Binder design against a bacterial GxxExxY protein

The target is a GxxExxY protein from bacteria.

Target sequence: MTELIYKDLSYKITGLIFEIDNIIGHGQSEKVYGDMFEKLLQREKITYKREVYFPIKVEGQLIKKCFFDFLINDKIIIELKANDINYKQVCSQLFKYLKTSNKKLGLIYRFTKGGVRTKRIPLFD

Starting minibinder sequence: VKLTEAQARERLRAAYRRLYRRLGGRDKAPLYRAFARAAARFTDDVQLVDDVFEEMQDAAAFLDRLR

Folding the sequences together gives this model.
């Protein structure tokens, strides 16, 4: 079975991202996108946590404190990007977080001049 | 009976064109919601749905600039 984890919820989330893009477009700060996304999540009564902590450790030593933008319904990790800086690193970090947190889906949204770009990072067994 | 990926892509492109004619491209959220709803008939692969939506938006923007 070609499984797409959380199909309906992920379509709803992506629809909200397009709503943000319709209102303010590209070129805003990640804080602005996050603030608007939070308001839309509240409007839709979708359960979420914001600024989800994910420490990066090597051999038990904390190397970097990282935060993902949102955790939706305790299931989907969301990262909002205003640019392409460190995009590959963000994808790699999200994949590692999914493995260690037992979460199965991450979504990365980039607000670009050409529109919103979506990247799904599922974790399959 | 499942469609092949190529068959699903072509069905998705046709659905996008039909919905774009009805809804326009200015307000992307209702277009996307309608497209995602229609896509359920052709595939469960959400990445494919999003890929086609982005492909078709790029194509529409290019054609608009040529006019």
């Amino acid at each position: 079975m070609t499984e797409l984890i959380y199909k309906d919820l992920s379509y709803k989330i992506t629809g909200l991202i397009f709503e943000i893009d319709n209102i303010i477009g590209h070129g805003q700060s990640e804080k602005v996108y996050g603030d608007m996304f939070e308001k839309l999540l509240q409007r839709e009564k979708i359960t979420y946590k914001r600024e989800v902590y994910f420490p990066i450790k090597v051999e038990g030593q904390l190397i970097k404190k990282c935060f993902f933008d949102f955790l939706i319904n305790d299931k989907i990790i969301i990262e909002l990007k205003a640019n392409d800086i460190n995009y590959k690193q963000v994808c790699s970090q999200l994949f590692k977080y999914l493995k260690t947190s037992n979460k199965k889906l991450g979504l990365i949204y980039r607000f670009t001049k050409g529109g919103v770009r979506t990247k799904r990072i599922p974790l399959f067994d | 009976v499942k469609l092949t990926e190529a068959q699903a892509r072509e069905r998705l492109r046709a659905a996008y064109r039909r919905l774009y004619r009805r809804l326009g491209g200015r307000d992307k959220a209702p277009l996307y919601r309608a497209f995602a709803r229609a896509a359920a008939r052709f595939t469960d692969d959400v990445q494919l749905v999003d890929d086609v939506f982005e492909e078709m938006q790029d194509a529409a923007a290019f054609l608009d600039r040529l006019r």

All structures and effects on binding described here are computed predictions, not laboratory measurements.

Round 1. With Val1Phe, Pro30Arg and Val46Pro together, the modelled interface improves greatly, and this variant becomes the running best. Binder positions 1, in a loop, and 30, in helix 2, make no consistent target contact before or after. In helix 3, Pro46 lies against the target's Lys7, Tyr11 and Arg120, as valine does. These contacts do not explain the gain, and no single edit can take the credit.

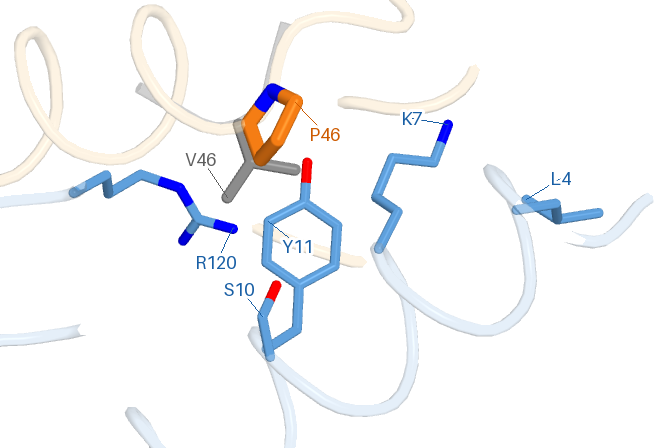
Val46Pro, with the old side chain gray, the new one orange, and target residues including Lys7, Tyr11 and Arg120 blue. Each close-up shows one of several predicted models, with close polar atoms joined by dashes; the text follows the consensus of the predictions, so the two can differ.

Round 2. Arg26His, Asp50Tyr and Glu54Trp give what is expected to be a much weaker binder. In the running best, loop residue Arg26 only grazes the target's Asn22, while Asp50 and Glu54 in helix 3 form salt bridges with the target's Arg120 and Arg117, respectively. The variant cannot be placed reliably. Trading two acids for bulky aromatics beside these arginines is a plausible cause, though the edits are not separated.

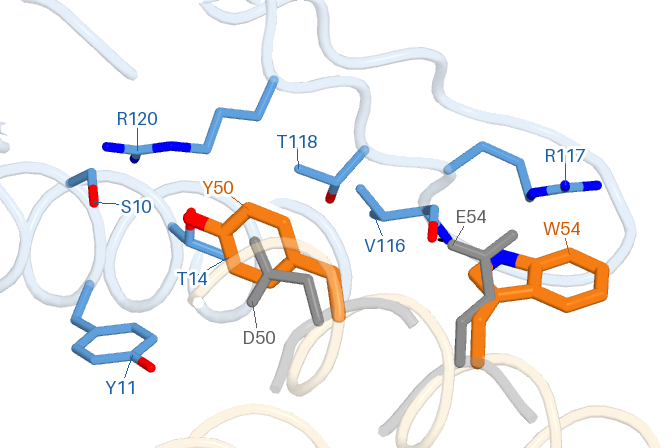
Asp50Tyr and Glu54Trp, with target residues including Arg117, Thr118 and Arg120.

Round 3. Ala36Ile makes the design more likely to bind, by the model, and is carried forward. This helix 2 position touches the target's Tyr11 with either side chain. The larger, branched isoleucine probably covers the aromatic ring more fully than alanine's methyl group can.

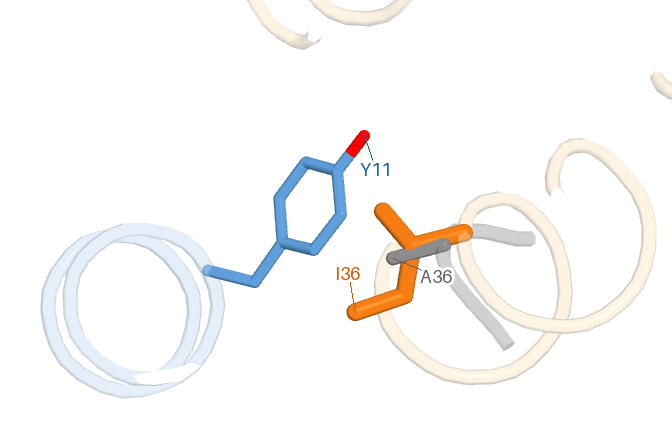
Ala36Ile beside the target's Tyr11.

Round 4. Pro46Val leaves the modelled interface about as good as before, so the running best keeps proline. Both residues meet the target's Lys7, Tyr11 and Arg120, and proline in this background also reaches its Leu4, apparently to little benefit. This reversal cautions against crediting proline alone for the first round.

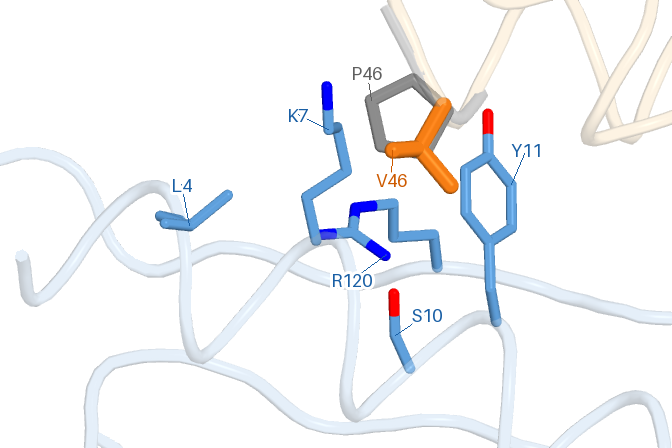
Pro46Val among the target's Leu4, Lys7, Ser10, Tyr11 and Arg120.

Round 5. After Arg11Ala, the design is expected to bind about equally well, and the edit is not kept. The binder's position 11 lies in helix 1 and has no lasting contact with the target in either form, which fits the lack of effect.

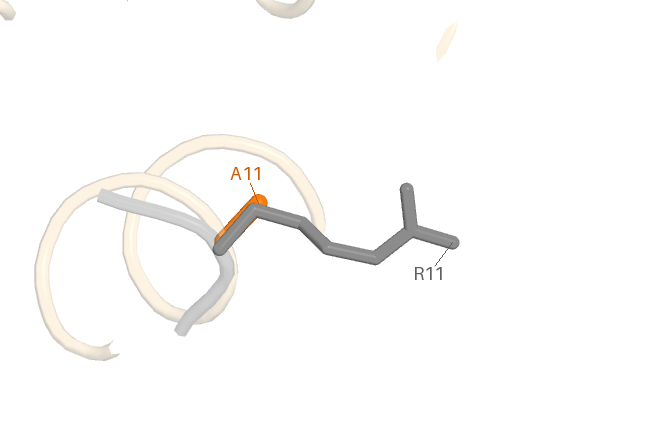
Arg11Ala on the binder, with no target residue near enough to draw.

Round 6. With Ile36Trp, the modelled interface deteriorates sharply. Tryptophan still touches the target's Tyr11 and now reaches its Lys7, but the binder's Tyr32 loses its own contact with that tyrosine. The indole may be too bulky to share this surface with its neighbour. Ile36 stays.

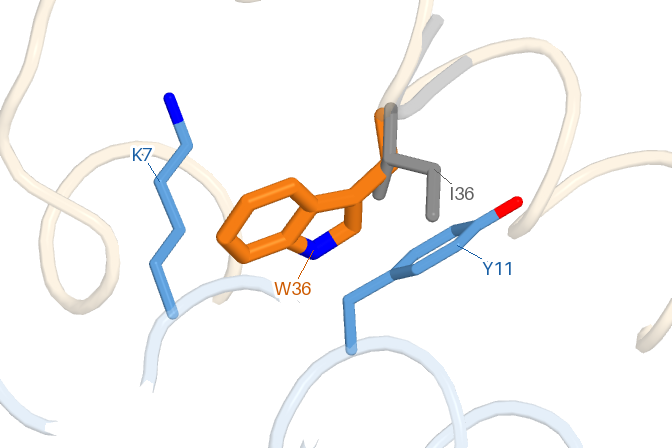
Ile36Trp next to the target's Lys7 and Tyr11.

Round 7. Combining Tyr20Arg, Ile36Leu and Pro46Gly makes binding far less likely, by the model. Position 20 in helix 1 stays out of contact, and Leu36 still meets the target's Tyr11. Gly46, however, loses the target's Leu4 and Lys7 and only brushes its Tyr11 and Arg120. The binder's Tyr32, Arg33 and Glu54 also lose their respective contacts with the target's Tyr11, Gly15 and Thr118. Glycine may leave a gap and loosen helix 3, but the other edits could contribute.

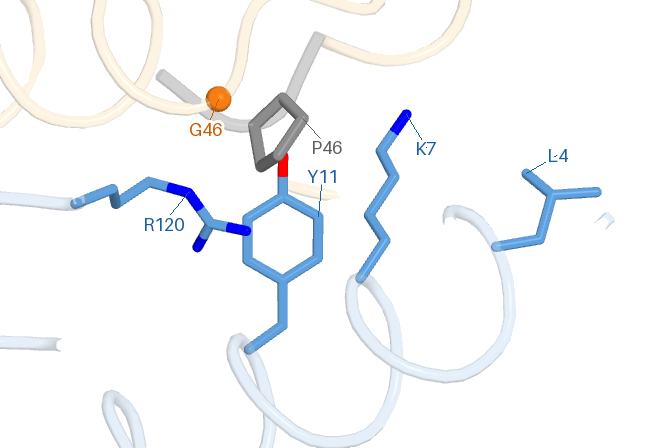
Pro46Gly with the target's Leu4, Lys7, Tyr11 and Arg120.

Round 8. Tyr32Leu alone yields a design expected to be a far weaker binder. From helix 2, tyrosine spans the target's Tyr11, Thr14, Gly15 and Phe18, of which leucine retains only Thr14 and Phe18. The binder's Arg33 also leaves Gly15, and a new contact between its Asp50 and the target's Thr118 does not compensate. A broad ring probably suits the space that glycine leaves on the target helix.

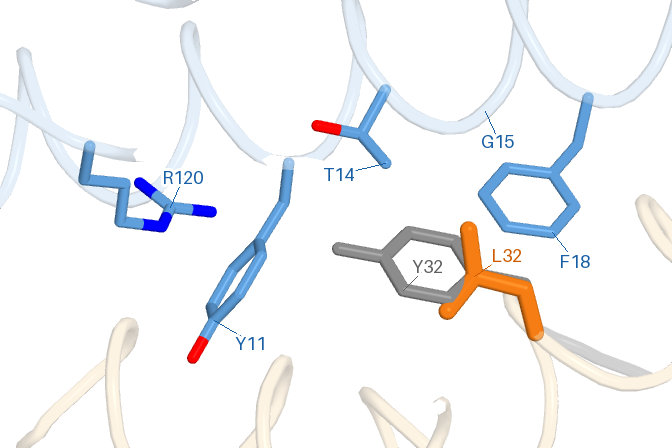
Tyr32Leu facing target residues including Tyr11, Thr14, Gly15 and Phe18.

Round 9. The edit is Asp27Tyr, and the modelled interface deteriorates. Aspartate in this binder loop hydrogen-bonds to the target's Asn22, which tyrosine scarcely contacts. The binder's Arg26 and Ala29 gain backbone hydrogen bonds to that asparagine, suggesting a local adjustment that fails to make up for the lost aspartate.

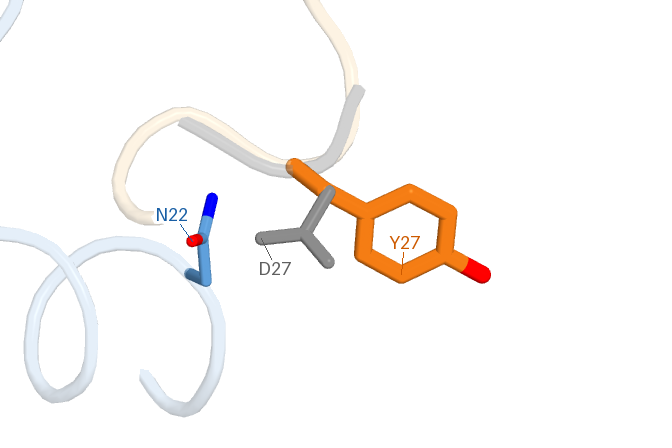
Asp27Tyr beside the target's Asn22.

Round 10. Tyr32Arg, Ile36Phe and Glu54Trp leave the design much less likely to bind, by the model. No reliable bound arrangement emerges, so the new contacts are unknown. The edits replace two helix 2 residues resting on the target's Tyr11, plus a glutamate that touches its Arg117 and hydrogen-bonds to its Thr118 backbone. Losing Tyr32 could be enough, given round 8, but that is not isolated here.

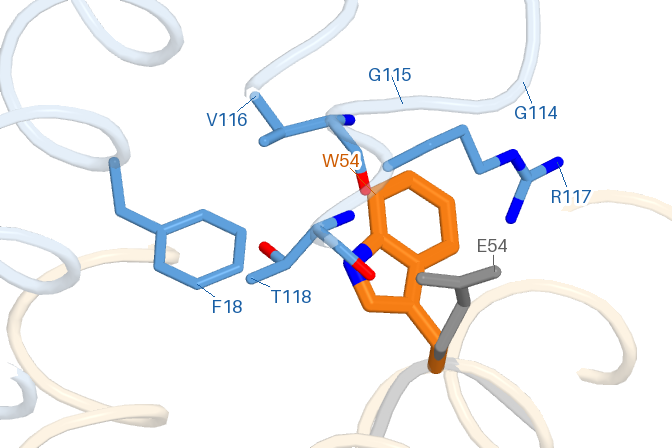
Glu54Trp, with the variant laid onto the earlier design's pose, near target residues including Val116, Arg117 and Thr118.

Round 11. Under Asp27Asn, Ile36Gly and Ala60Asp, the modelled interface deteriorates severely. Asn27 preserves the hydrogen bond to the target's Asn22, and position 60 in helix 3 remains out of contact. Gly36 hardly reaches the target's Tyr11, and the binder's Arg33 no longer lies against the target's Gly15 and Glu19, although its Gln47 gains a hydrogen bond to the target's Arg120 backbone. Lost nonpolar contact at position 36 is a likely contributor, with its share uncertain.

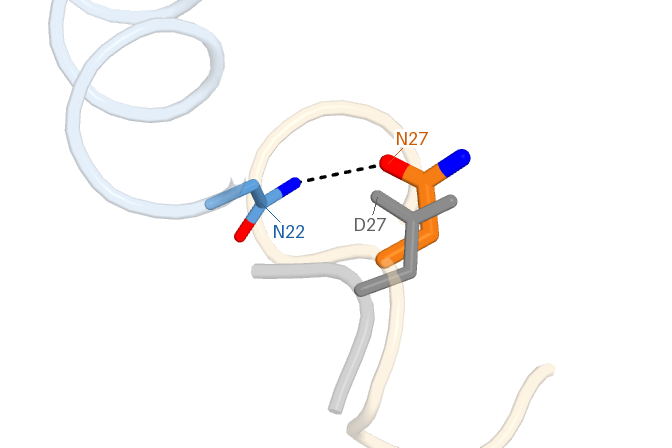
Asp27Asn near the target's Asn22.

Round 12. The Ala29Trp variant is expected to be a much weaker binder. Alanine in helix 2 sits against the target's Phe18 and Glu19. Tryptophan adds the target's Gly15, but the binder's Arg33 loses its contacts with Gly15 and Glu19, including the salt bridge to the latter. The large ring seems to crowd out a useful neighbour.

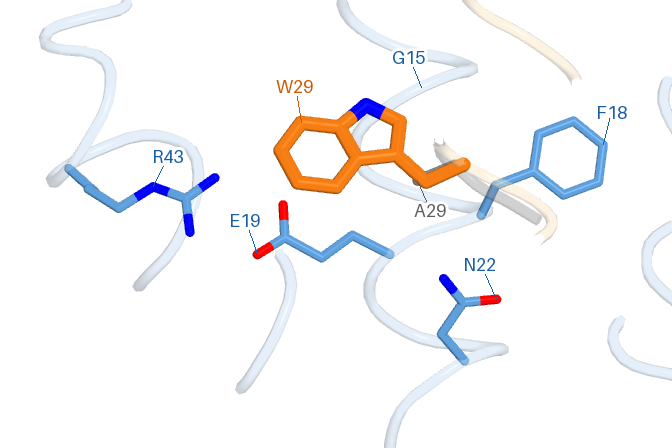
Ala29Trp with target residues including Gly15, Phe18 and Glu19.

Round 13. With Pro46His, Glu54Ile and Gln57Leu, all in helix 3, binding becomes far less likely, by the model. His46 keeps proline's partners except the target's Leu4. Ile54 and Leu57 both reach the target's Phe18, but give up hydrogen bonds to its backbone at Thr118 and Val116, respectively. The binder's Gln47 and Arg33 change as in round 11. Added hydrophobic contact may be a poor substitute for satisfying the polar groups of this target strand, though the histidine could also matter.

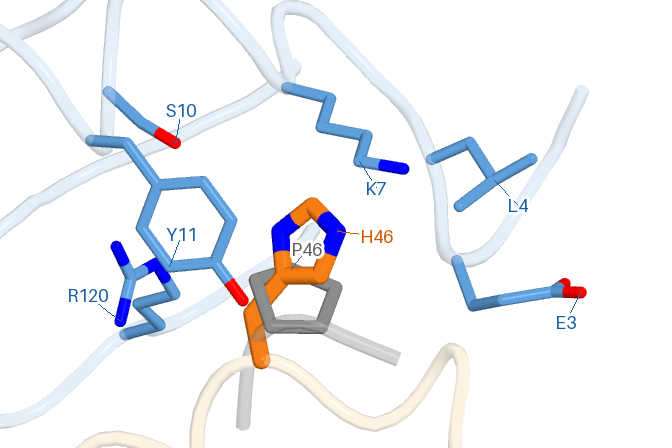
Pro46His amid target residues including Leu4, Lys7, Tyr11 and Arg120.

Round 14. Asp27Ser is expected to make a weaker binder. Serine still hydrogen-bonds to the target's Asn22, so the contacts do not explain the loss. Since tyrosine also fares worse here, aspartate's charge or its particular geometry in the loop may be what counts.

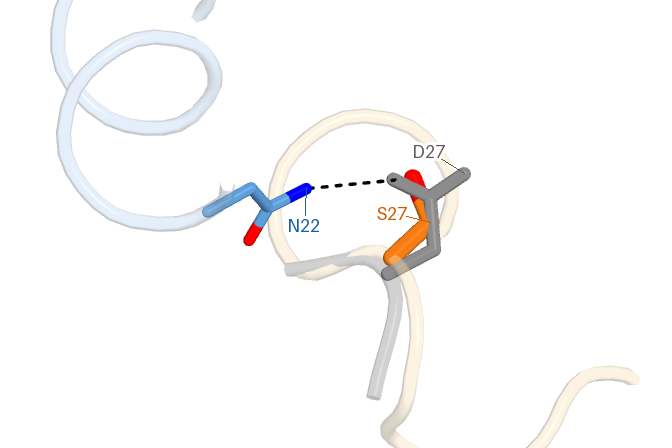
Asp27Ser alongside the target's Asn22.

Round 15. Tyr32Met, Glu54Arg and Asp58Asn come together, and the modelled interface deteriorates greatly, with no trustworthy placement for the binder. In the running best, Tyr32 lies across the target helix, Glu54 touches the target's Arg117, and Asp58 in helix 3 forms a salt bridge with it. Removing the ring and both acids while putting a positive charge near that arginine plausibly harms both patches.

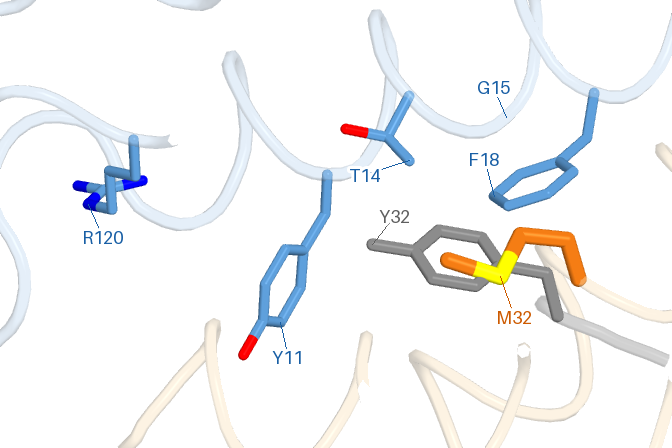
Tyr32Met opposite target residues including Tyr11, Thr14, Gly15 and Phe18.

Round 16. Ala29Leu makes the design far less likely to bind, by the model. Alanine fits against the target's Phe18 and Glu19, whereas the leucine variant finds no dependable bound position. Together with the tryptophan result, this suggests that there is room only for a small side chain.

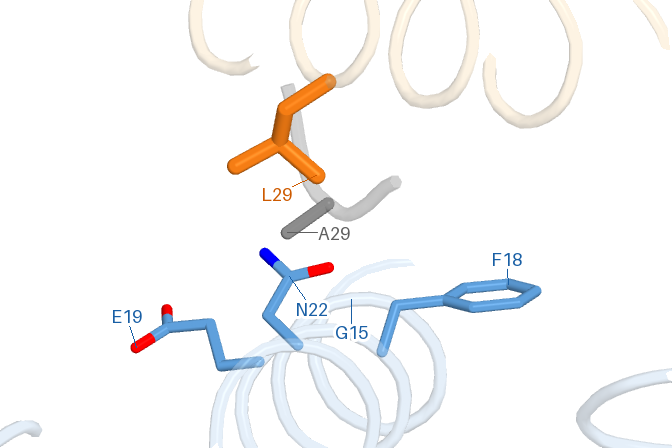
Ala29Leu, with the variant overlaid on the earlier design's pose, beside the target's Gly15, Phe18, Glu19 and Asn22.

The overall best is the design from round 3, carrying Val1Phe, Pro30Arg, Ala36Ile and Val46Pro. Its interface is confidently predicted, and it is expected to be a much stronger binder than the starting design.

Final sequence: FKLTEAQARERLRAAYRRLYRRLGGRDKARLYRAFIRAAARFTDDPQLVDDVFEEMQDAAAFLDRLR

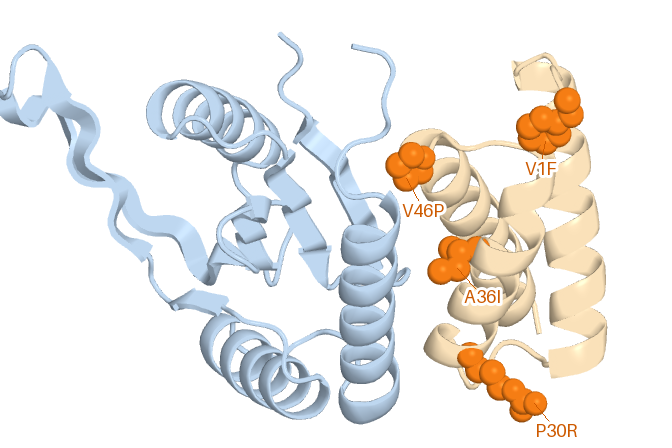
The whole final complex, with the target pale blue, the binder pale orange and the side chains that differ from the start as orange spheres.

Against the target's helical face from Tyr11 to Glu19, the predictions favor closely fitted side chains on binder helix 2: a small alanine at 29, a broad tyrosine at 32, and isoleucine at 36 over alanine or tryptophan. In the preceding loop they prefer Asp27 opposite the target's Asn22. Proline and valine serve about equally at binder position 46. The binder's Lys28 and Arg33 pair with the target's Asp21 and Glu19, and its Val49 and Phe53 meet the target's Tyr11 and Phe18, although no edit tests these binder residues directly.

Along the target strand from Val116 to Arg120, the predictions favor polar and acidic partners: the binder's Asp50 and Asp58 for the arginines, and its Glu54 and Gln57 for backbone hydrogen bonds. That evidence comes from combined edits, as does the case against glycine at 36 or 46, so it is less certain for any one position. The changes they most clearly disfavor are added bulk at 29, tryptophan at 36 and loss of the ring at 32.